# Designing a nanobody against FliT

The target is the protein FliT from Marinobacter: MALILEQFDRLLDDMRHALVKEDWQGLSVLDASARPLVESLMAELRSGEVPTPLVQERLEELQAICQQAQSAAVASRDEARKALEGMRRTSSAARTYQDVSGRRSR

The starting binder is this nanobody, numbered sequentially along its chain: EVQLVESGGGLVQAGGSLGLSCSASGLIDDSYSTGWYRQAPGKQREFVARIFPGDLILYADTVKGRFTISRDNAKNTVYLQMNSLKPEDTAVYYCSSRRGGSPSYWGQGTLVTVSS

Modelled complex:
């Protein structure tokens, strides 16, 4: 397993746990860590060091976590919504990277 | 070594229900997370639901309240109960399992068609 995939999986696990516990500040900190990891994952995808399906799966899970955090924040106080504004940007970036990673050379 | 087989797909009327199963051959235990994804023709594959260790569950917003994921560890099987089905739910449904740090296993998919 490439080191970047292990780091990304740890991020996903931590974000999932924070989401279930409605730890909005923890999610905000984890979201800040997500962006450089996504960029590193995409760089390794472009260099061919990680397979496209493995990247797509992880970006899809990240997108799902971010979208569900945004929805949960709507049901929560303004404080949660503010803490998660960065995750909206992360969700958009992950969707964009999924589009790129899904365009395999055929 | 792990093989995943989806079953339960088929044709169903809008408003109806359908249960999908994901059976694992090989070692799948409480340390795995198992989820469902779907892909409609011409669209990106999208996350549907995943059950994690400790029975933590994540749903996509588009299915929350209508779909229920569950696990039967004794049968090495994860279920997706789909209620109040809509034509937009038409897709090939894939199950996927992984343990942290390992590659994911994928099934070959089962087709769900929801007619109006």
């Amino acid at each position: 397993m490439a080191l970047i995939l292990e780091q990304f999986d740890r991020l996903l696990d931590d974000m999932r746990h924070a989401l279930v516990k409605e730890d909005w500040q923890g999610l905000s900190v984890l979201d800040a860590s997500a962006r450089p990891l996504v960029e590193s994952l995409m760089a390794e995808l472009r260099s061919g060091e990680v397979p496209t399906p493995l990247v797509q799966e992880r970006l899809e899970e990240l997108q799902a976590i971010c979208q569900q955090a945004q929805s949960a924040a709507v049901a929560s106080r303004d404080e949660a919504r503010k803490a998660l504004e960065g995750m909206r940007r992360t969700s958009s970036a992950a969707r964009t990277y999924q589009d790129v990673s899904g365009r395999r050379s055929r | 070594e792990v093989q995943l087989v989806e079953s339960g797909g088929g044709l169903v009327q809008a408003g109806g229900s359908l249960g999908l199963s994901c059976s694992a051959s090989g070692l799948i235990d409480d340390s795995y997370s198992t989820g469902w994804y779907r892909q409609a023709p011409g669209k990106q594959r999208e996350f549907v639901a995943r059950i994690f260790p400790g029975d933590l569950i994540l749903y996509a917003d588009t299915v929350k309240g209508r779909f229920t994921i569950s696990r039967d560890n004794a049968k090495n099987t994860v279920y997706l109960q789909m209620n109040s089905l809509k034509p937009e739910d038409t897709a090939v449904y894939y199950c996927s399992s992984r343990r942290g740090g390992s590659p994911s296993y994928w099934g070959q998919g089962t087709l769900v068609t929801v007619s109006s």

Every structure and every change in binding described here is a computed prediction, not a measurement.

## The binder's CDR3 and CDR1 loops

Is R98K a mutation we would regret ordering? Probably, since predicted binding gets worse than in the starting design, our first reference. The binder's R98, in CDR3, forms salt bridges with the target's D9 and E61, although it also lies near the like charge of the target's R58. With lysine here, the binder has no reliable modelled position on FliT.

Lysine keeps the positive charge, so charge alone seems insufficient. Arginine reaches farther and ends in a broad, flat guanidinium group, which may be better at spanning separate acidic side chains. We keep R98.

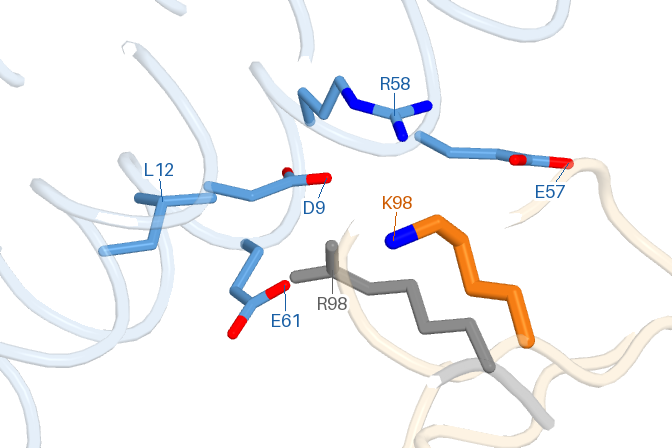
R98K is shown with the old side chain in gray, the new one in orange, and target residues D9, L12, E57, R58 and E61 in blue. The close-ups each come from a single predicted structure, whose polar contacts are dashed; a bond that most other predictions lack is treated as absent in the text.

Does the T34M variant lose affinity for FliT? No, its predicted affinity is preserved. Neither threonine nor the longer, more hydrophobic methionine makes a lasting contact with the target from this CDR1 position, which probably explains the indifference. A tie does not replace the reference, so T34 stays.

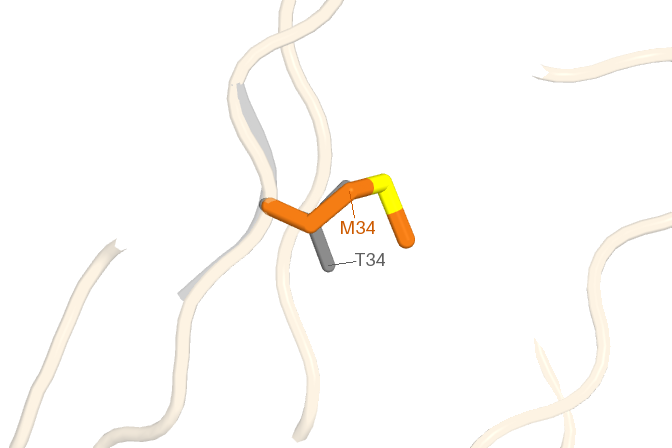
T34M is shown with the old binder laid onto the new pose and no target residue close enough to draw.

Weaker or stronger: the binder with S104F? Weaker, by prediction. The binder's S104, in CDR3, hydrogen-bonds to the target's E57, whereas the phenylalanine variant cannot be placed on the target with confidence. A small hydroxyl group suits a carboxylate, and a bulky nonpolar ring cannot donate that bond. Either the lost bond or crowding could be responsible, and this trial does not separate them. We keep the serine.

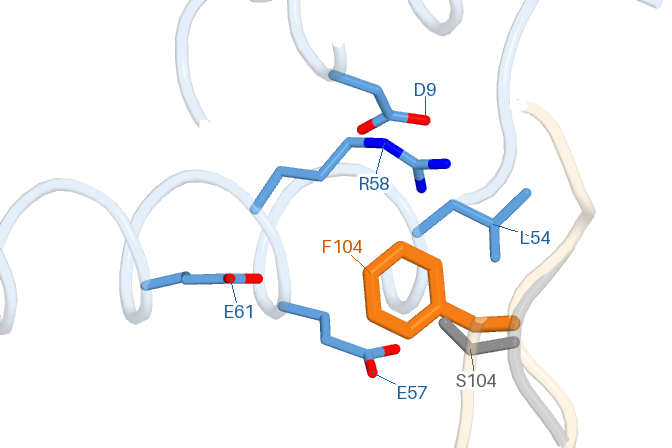
S104F is shown with target residues D9, L54, E57, R58 and E61.

## CDR2 against the target's helices

Would the L56I variant outcompete the reference for FliT? Plausibly not, as they look evenly matched in the predictions. The binder's L56 rests against the target's V20. Isoleucine, which branches closer to the backbone, keeps that contact and also meets the target's R16 and H17, while the binder's R50 gains a salt bridge with the target's E61. The added contacts bring no evident advantage, a reminder that touching more of a target need not improve a design. L56 stays.

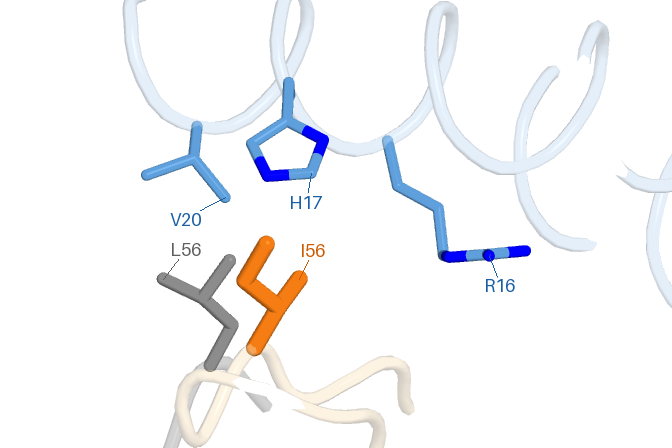
L56I is shown with target residues R16, H17 and V20.

Relative to the reference, is the R50M variant a tighter or a looser binder? Looser, as computed. In the reference, the binder's R50 forms a salt bridge with the target's E57. Methionine offers a long, flexible side chain without the charge, and the variant's placement becomes uncertain. Length alone apparently cannot stand in for arginine beside this acidic stretch of helix, and the mutation is dropped.

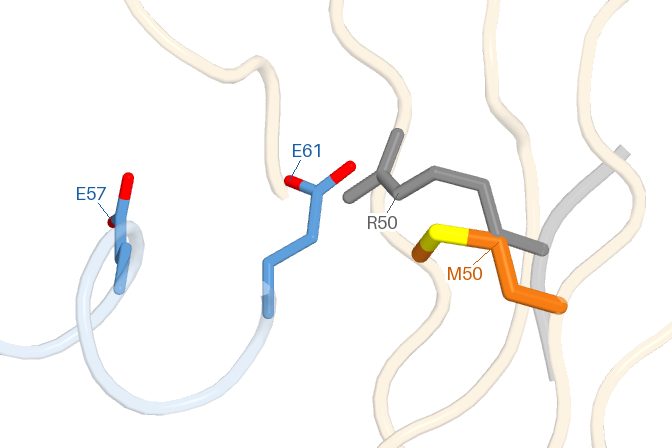
R50M is shown with target residues E57 and E61.

Would we regret ordering R50N? Probably, because binding is expected to get worse. Asparagine can form hydrogen bonds, but it is short and neutral and cannot reproduce the salt bridge to the target's E57. Again no trustworthy bound arrangement emerges. With both a nonpolar and a polar replacement falling short, a reasonable inference is that the position benefits from positive charge, perhaps together with reach. R50 remains.

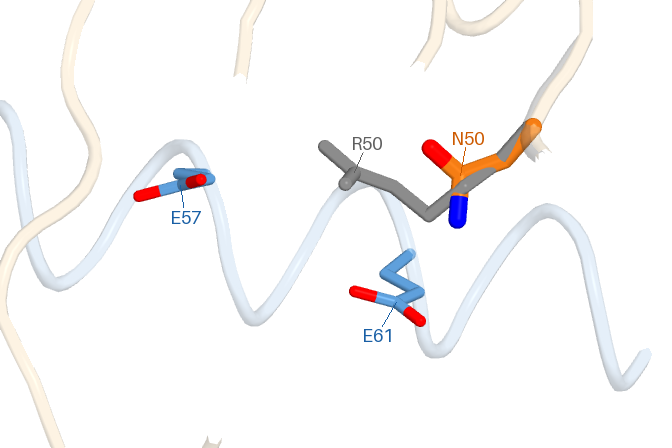
R50N is shown with target residues E57 and E61, with the variant laid onto the earlier design's pose.

Does the Y59R variant lose affinity for the target? No, it is predicted to gain affinity. The binder's Y59 has no consistent partner on FliT, while R59 makes a backbone hydrogen bond with the target's Q68. Elsewhere, the binder's R50 gains a salt bridge to the target's E61, and its R98 settles against the target's R58.

A backbone bond does not by itself explain a preference for arginine. The mutation may instead let the loop, or the whole binder, sit a little differently. Y59R is carried forward as the new reference.

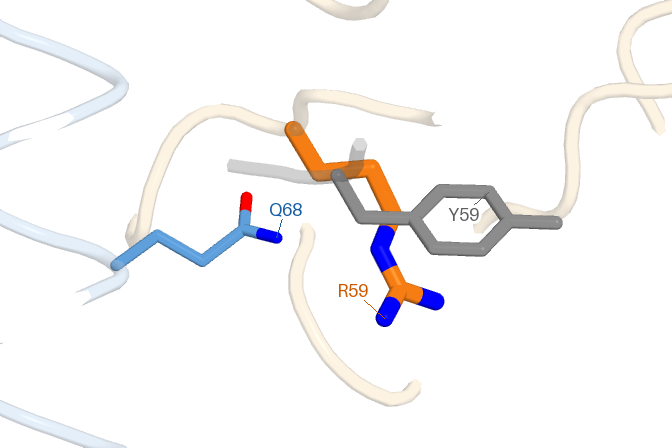
Y59R is shown with target residue Q68.

Is the binder weaker or stronger with F52Y? Much stronger, according to the prediction. The binder's F52 lies against the target's R16 and E61. Tyrosine keeps the ring against R16 and makes a hydrogen bond to E61, while the salt bridge from the binder's R50 to that glutamate disappears.

The chemical difference is a single hydroxyl group. A ring is a good neighbor for arginine, but a carboxylate is better served by a hydrogen-bond donor, so tyrosine probably succeeds by satisfying both. F52Y joins Y59R in the reference.

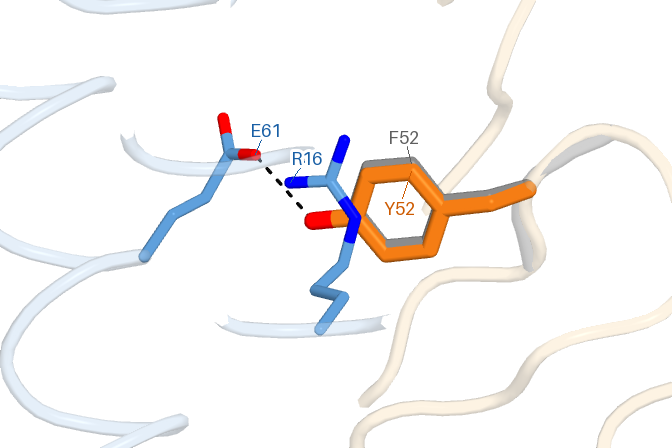
F52Y is shown with target residues R16 and E61.

Would the L56F variant beat the reference in a competition for FliT? Plausibly not, since their computed binding is about equal. Where the binder's leucine meets the target's V20, phenylalanine also reaches R16 and L19. In the framework, the binder's F47 takes over from Y37 against the target's E60, and the binder's R50 regains its salt bridge with the target's E61.

Both isoleucine and phenylalanine have now matched leucine, suggesting that this patch accepts hydrophobic side chains of several shapes without rewarding extra size. We keep L56.

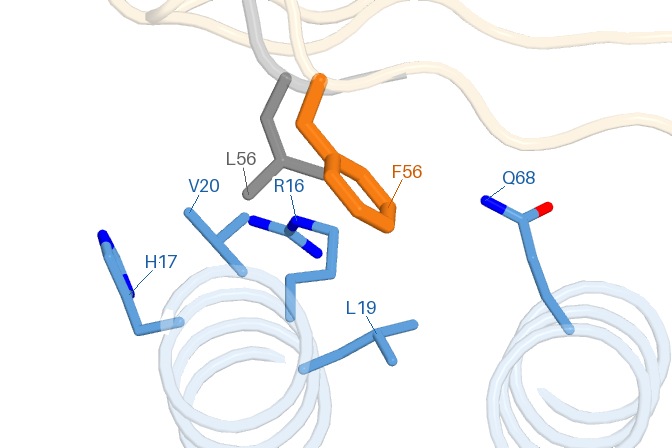
L56F is shown with target residues R16, H17, L19, V20 and Q68.

## CDR3 and the edges of the interface

Compared with the reference, does the G101S variant bind more tightly or more loosely? More tightly, as modelled. The binder's G101, in CDR3, makes a backbone hydrogen bond to the target's D9. Serine also hydrogen-bonds to D9, and has a hydroxyl to offer it. Other contacts are lost: the binder's R98 gives up its salt bridge to D9, its S102 loses a backbone hydrogen bond to the target's R58, and its P103 eases away from the target's L54.

The contacts alone do not explain the net gain. Serine may engage D9 with better geometry, or restrain a loop that glycine leaves flexible. G101S is added to the reference.

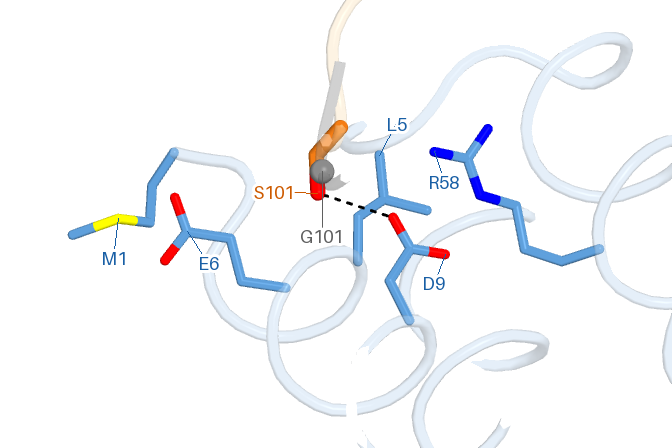
G101S is shown with target residues M1, L5, E6, D9 and R58.

As far as binding goes, is I57R an order we would regret? Not really, for predicted binding is unchanged. The binder's I57, in CDR2, only grazes the target's Q68, and arginine does no more. An added positive charge seems to offer little where it finds no acidic partner. I57 stays.

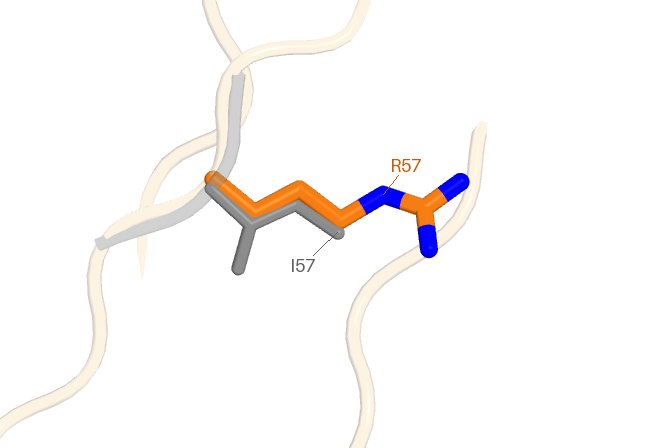
I57R is shown with no target residue near enough to be drawn.

Does S101N cost the binder any affinity? No, computed affinity holds steady. Asparagine keeps the hydrogen bond to the target's D9 and also leans on the target's L5 and E6. The tie suggests that what serine and asparagine share, a small polar side chain able to engage D9, matters more than the added surface. The reference retains S101.

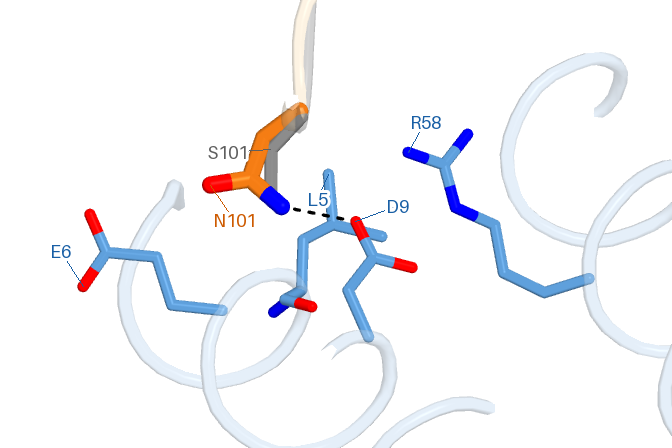
S101N is shown with target residues L5, E6, D9 and R58.

Weaker or stronger: the binder carrying P103G? Neither, in the prediction. Proline and glycine at this CDR3 position both merely brush the target's L54, and in the variant the binder's S101 gains contact with the target's L5 and E6. Exchanging the most constrained residue for the most flexible can upset a loop, so the tie suggests that proline's rigidity is not essential here. The mutation is not carried forward.

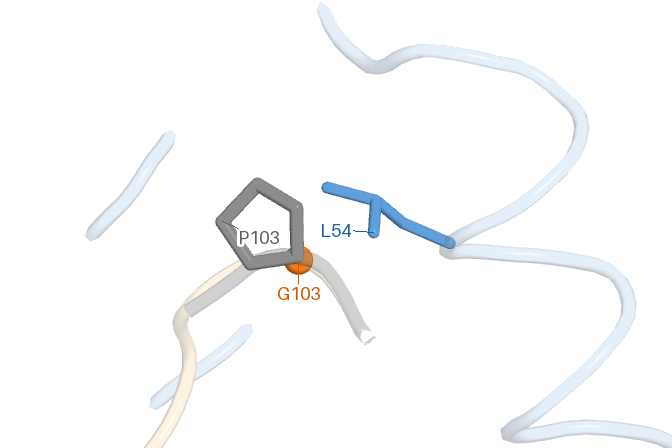
P103G is shown with target residue L54.

Would the I28T variant outcompete the reference? Plausibly not, because the two are modelled as an even match. Neither residue keeps in contact with FliT from this CDR1 position. Elsewhere, the binder's framework residue W106 loses its hydrogen bond and packing with the target's E57, and the contacts do not reveal why that carries no apparent cost. We keep I28.

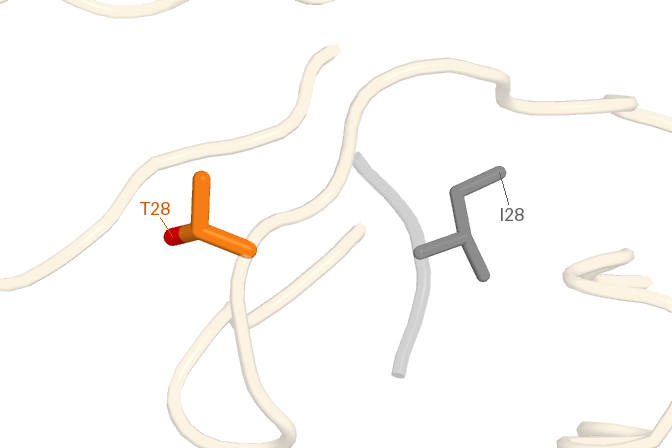
I28T is shown with the old binder laid onto the new pose and no target residue within drawing range.

## CDR2 beside the target's E61

Relative to the present reference, is the R50N variant a tighter or a looser binder? Looser, the prediction says, as it was in the starting design. By now the binder's R50 no longer bridges to the target's E57 and only skims E61, while asparagine has no stable contact with the target.

Losing so faint a contact hardly explains the result, and the original salt bridge cannot be the whole reason to keep arginine. Its charge may complement the acidic surface from a distance, or its side chain may support neighboring binder residues. R50 stays.

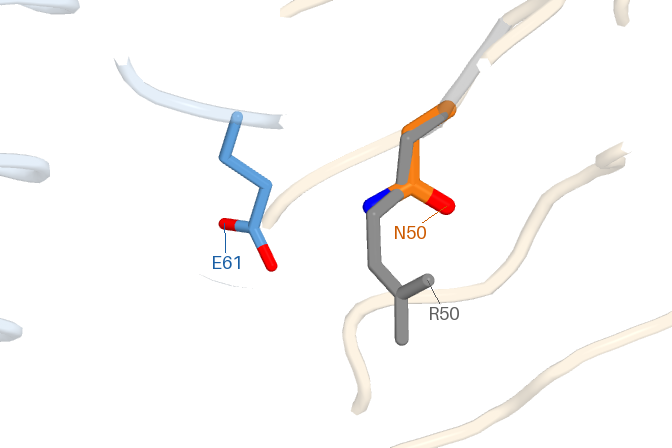
R50N is shown with target residue E61.

Is Y52Q something we would regret ordering? Very probably, since predicted binding gets far worse. The binder's Y52 rests on the target's R16 and hydrogen-bonds to its E61, but with glutamine no dependable bound structure is found. Glutamine can donate a hydrogen bond yet has no ring, and phenylalanine has the ring without the donor. Each fares far worse than tyrosine, which suggests that the site needs both features in one rigid side chain. We keep Y52.

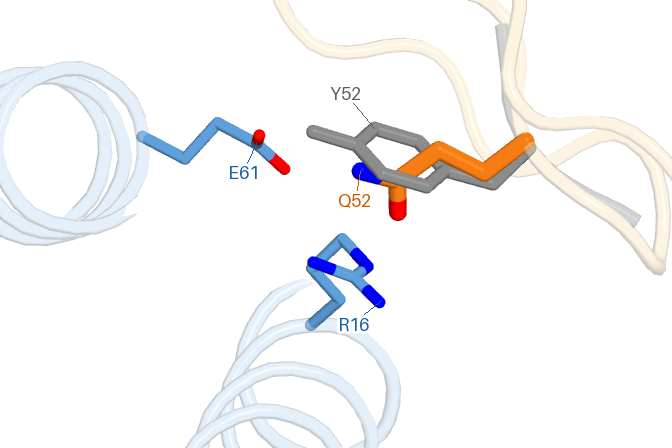
Y52Q is shown with target residues R16 and E61, with the variant laid onto the earlier design's pose.

## The whole interface

The best design carries F52Y, Y59R and G101S. It is predicted to bind far better than the starting nanobody, and its interface is modelled with confidence.

Its sequence is: EVQLVESGGGLVQAGGSLGLSCSASGLIDDSYSTGWYRQAPGKQREFVARIYPGDLILRADTVKGRFTISRDNAKNTVYLQMNSLKPEDTAVYYCSSRRGSSPSYWGQGTLVTVSS

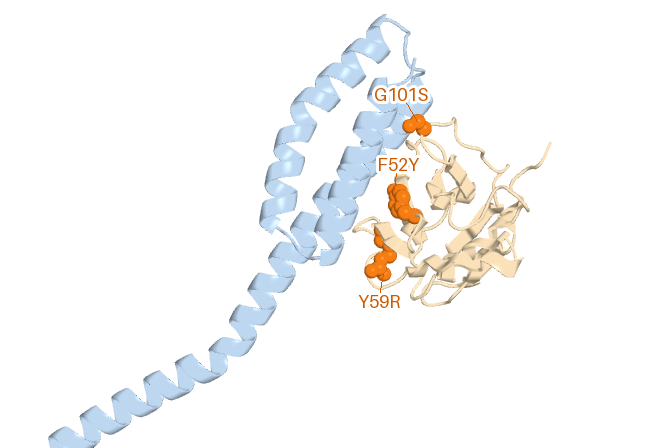
The final complex is shown with the target in pale blue, the binder in pale orange, and the side chains that differ from the start as orange spheres.

What, then, does FliT want from a binder? Above all, the predictions favor tyrosine at binder position 52, with a ring for the target's R16 and a hydroxyl for its E61. In CDR3 they favor partners for the target's acidic residues: arginine at 98, which in the final design bridges to E57 and E61, serine at 104 for E57, and serine or asparagine at 101 for D9. They also favor arginine at binder position 59, with its backbone bond to the target's Q68, and at 50, despite little direct contact there.

Hydrophobic packing accompanies these polar contacts. Binder position 56 covers the target's V20 about equally well with leucine, isoleucine or phenylalanine, and the binder's L58 lies on the target's A64 and I65. From the framework, Y37 and R45 meet the target's E60, F47 its A64, D61 its Q67 and S71, and W106 its E57, although no trial mutates these residues or L58.

The predictions argue against removing the ring or the hydroxyl at binder position 52, exchanging R98 for lysine, making R50 neutral, or putting a bulky nonpolar ring at 104. They show no benefit from the mutations tried at 28, 34, 57 and 103, where the binder has little or no contact with FliT.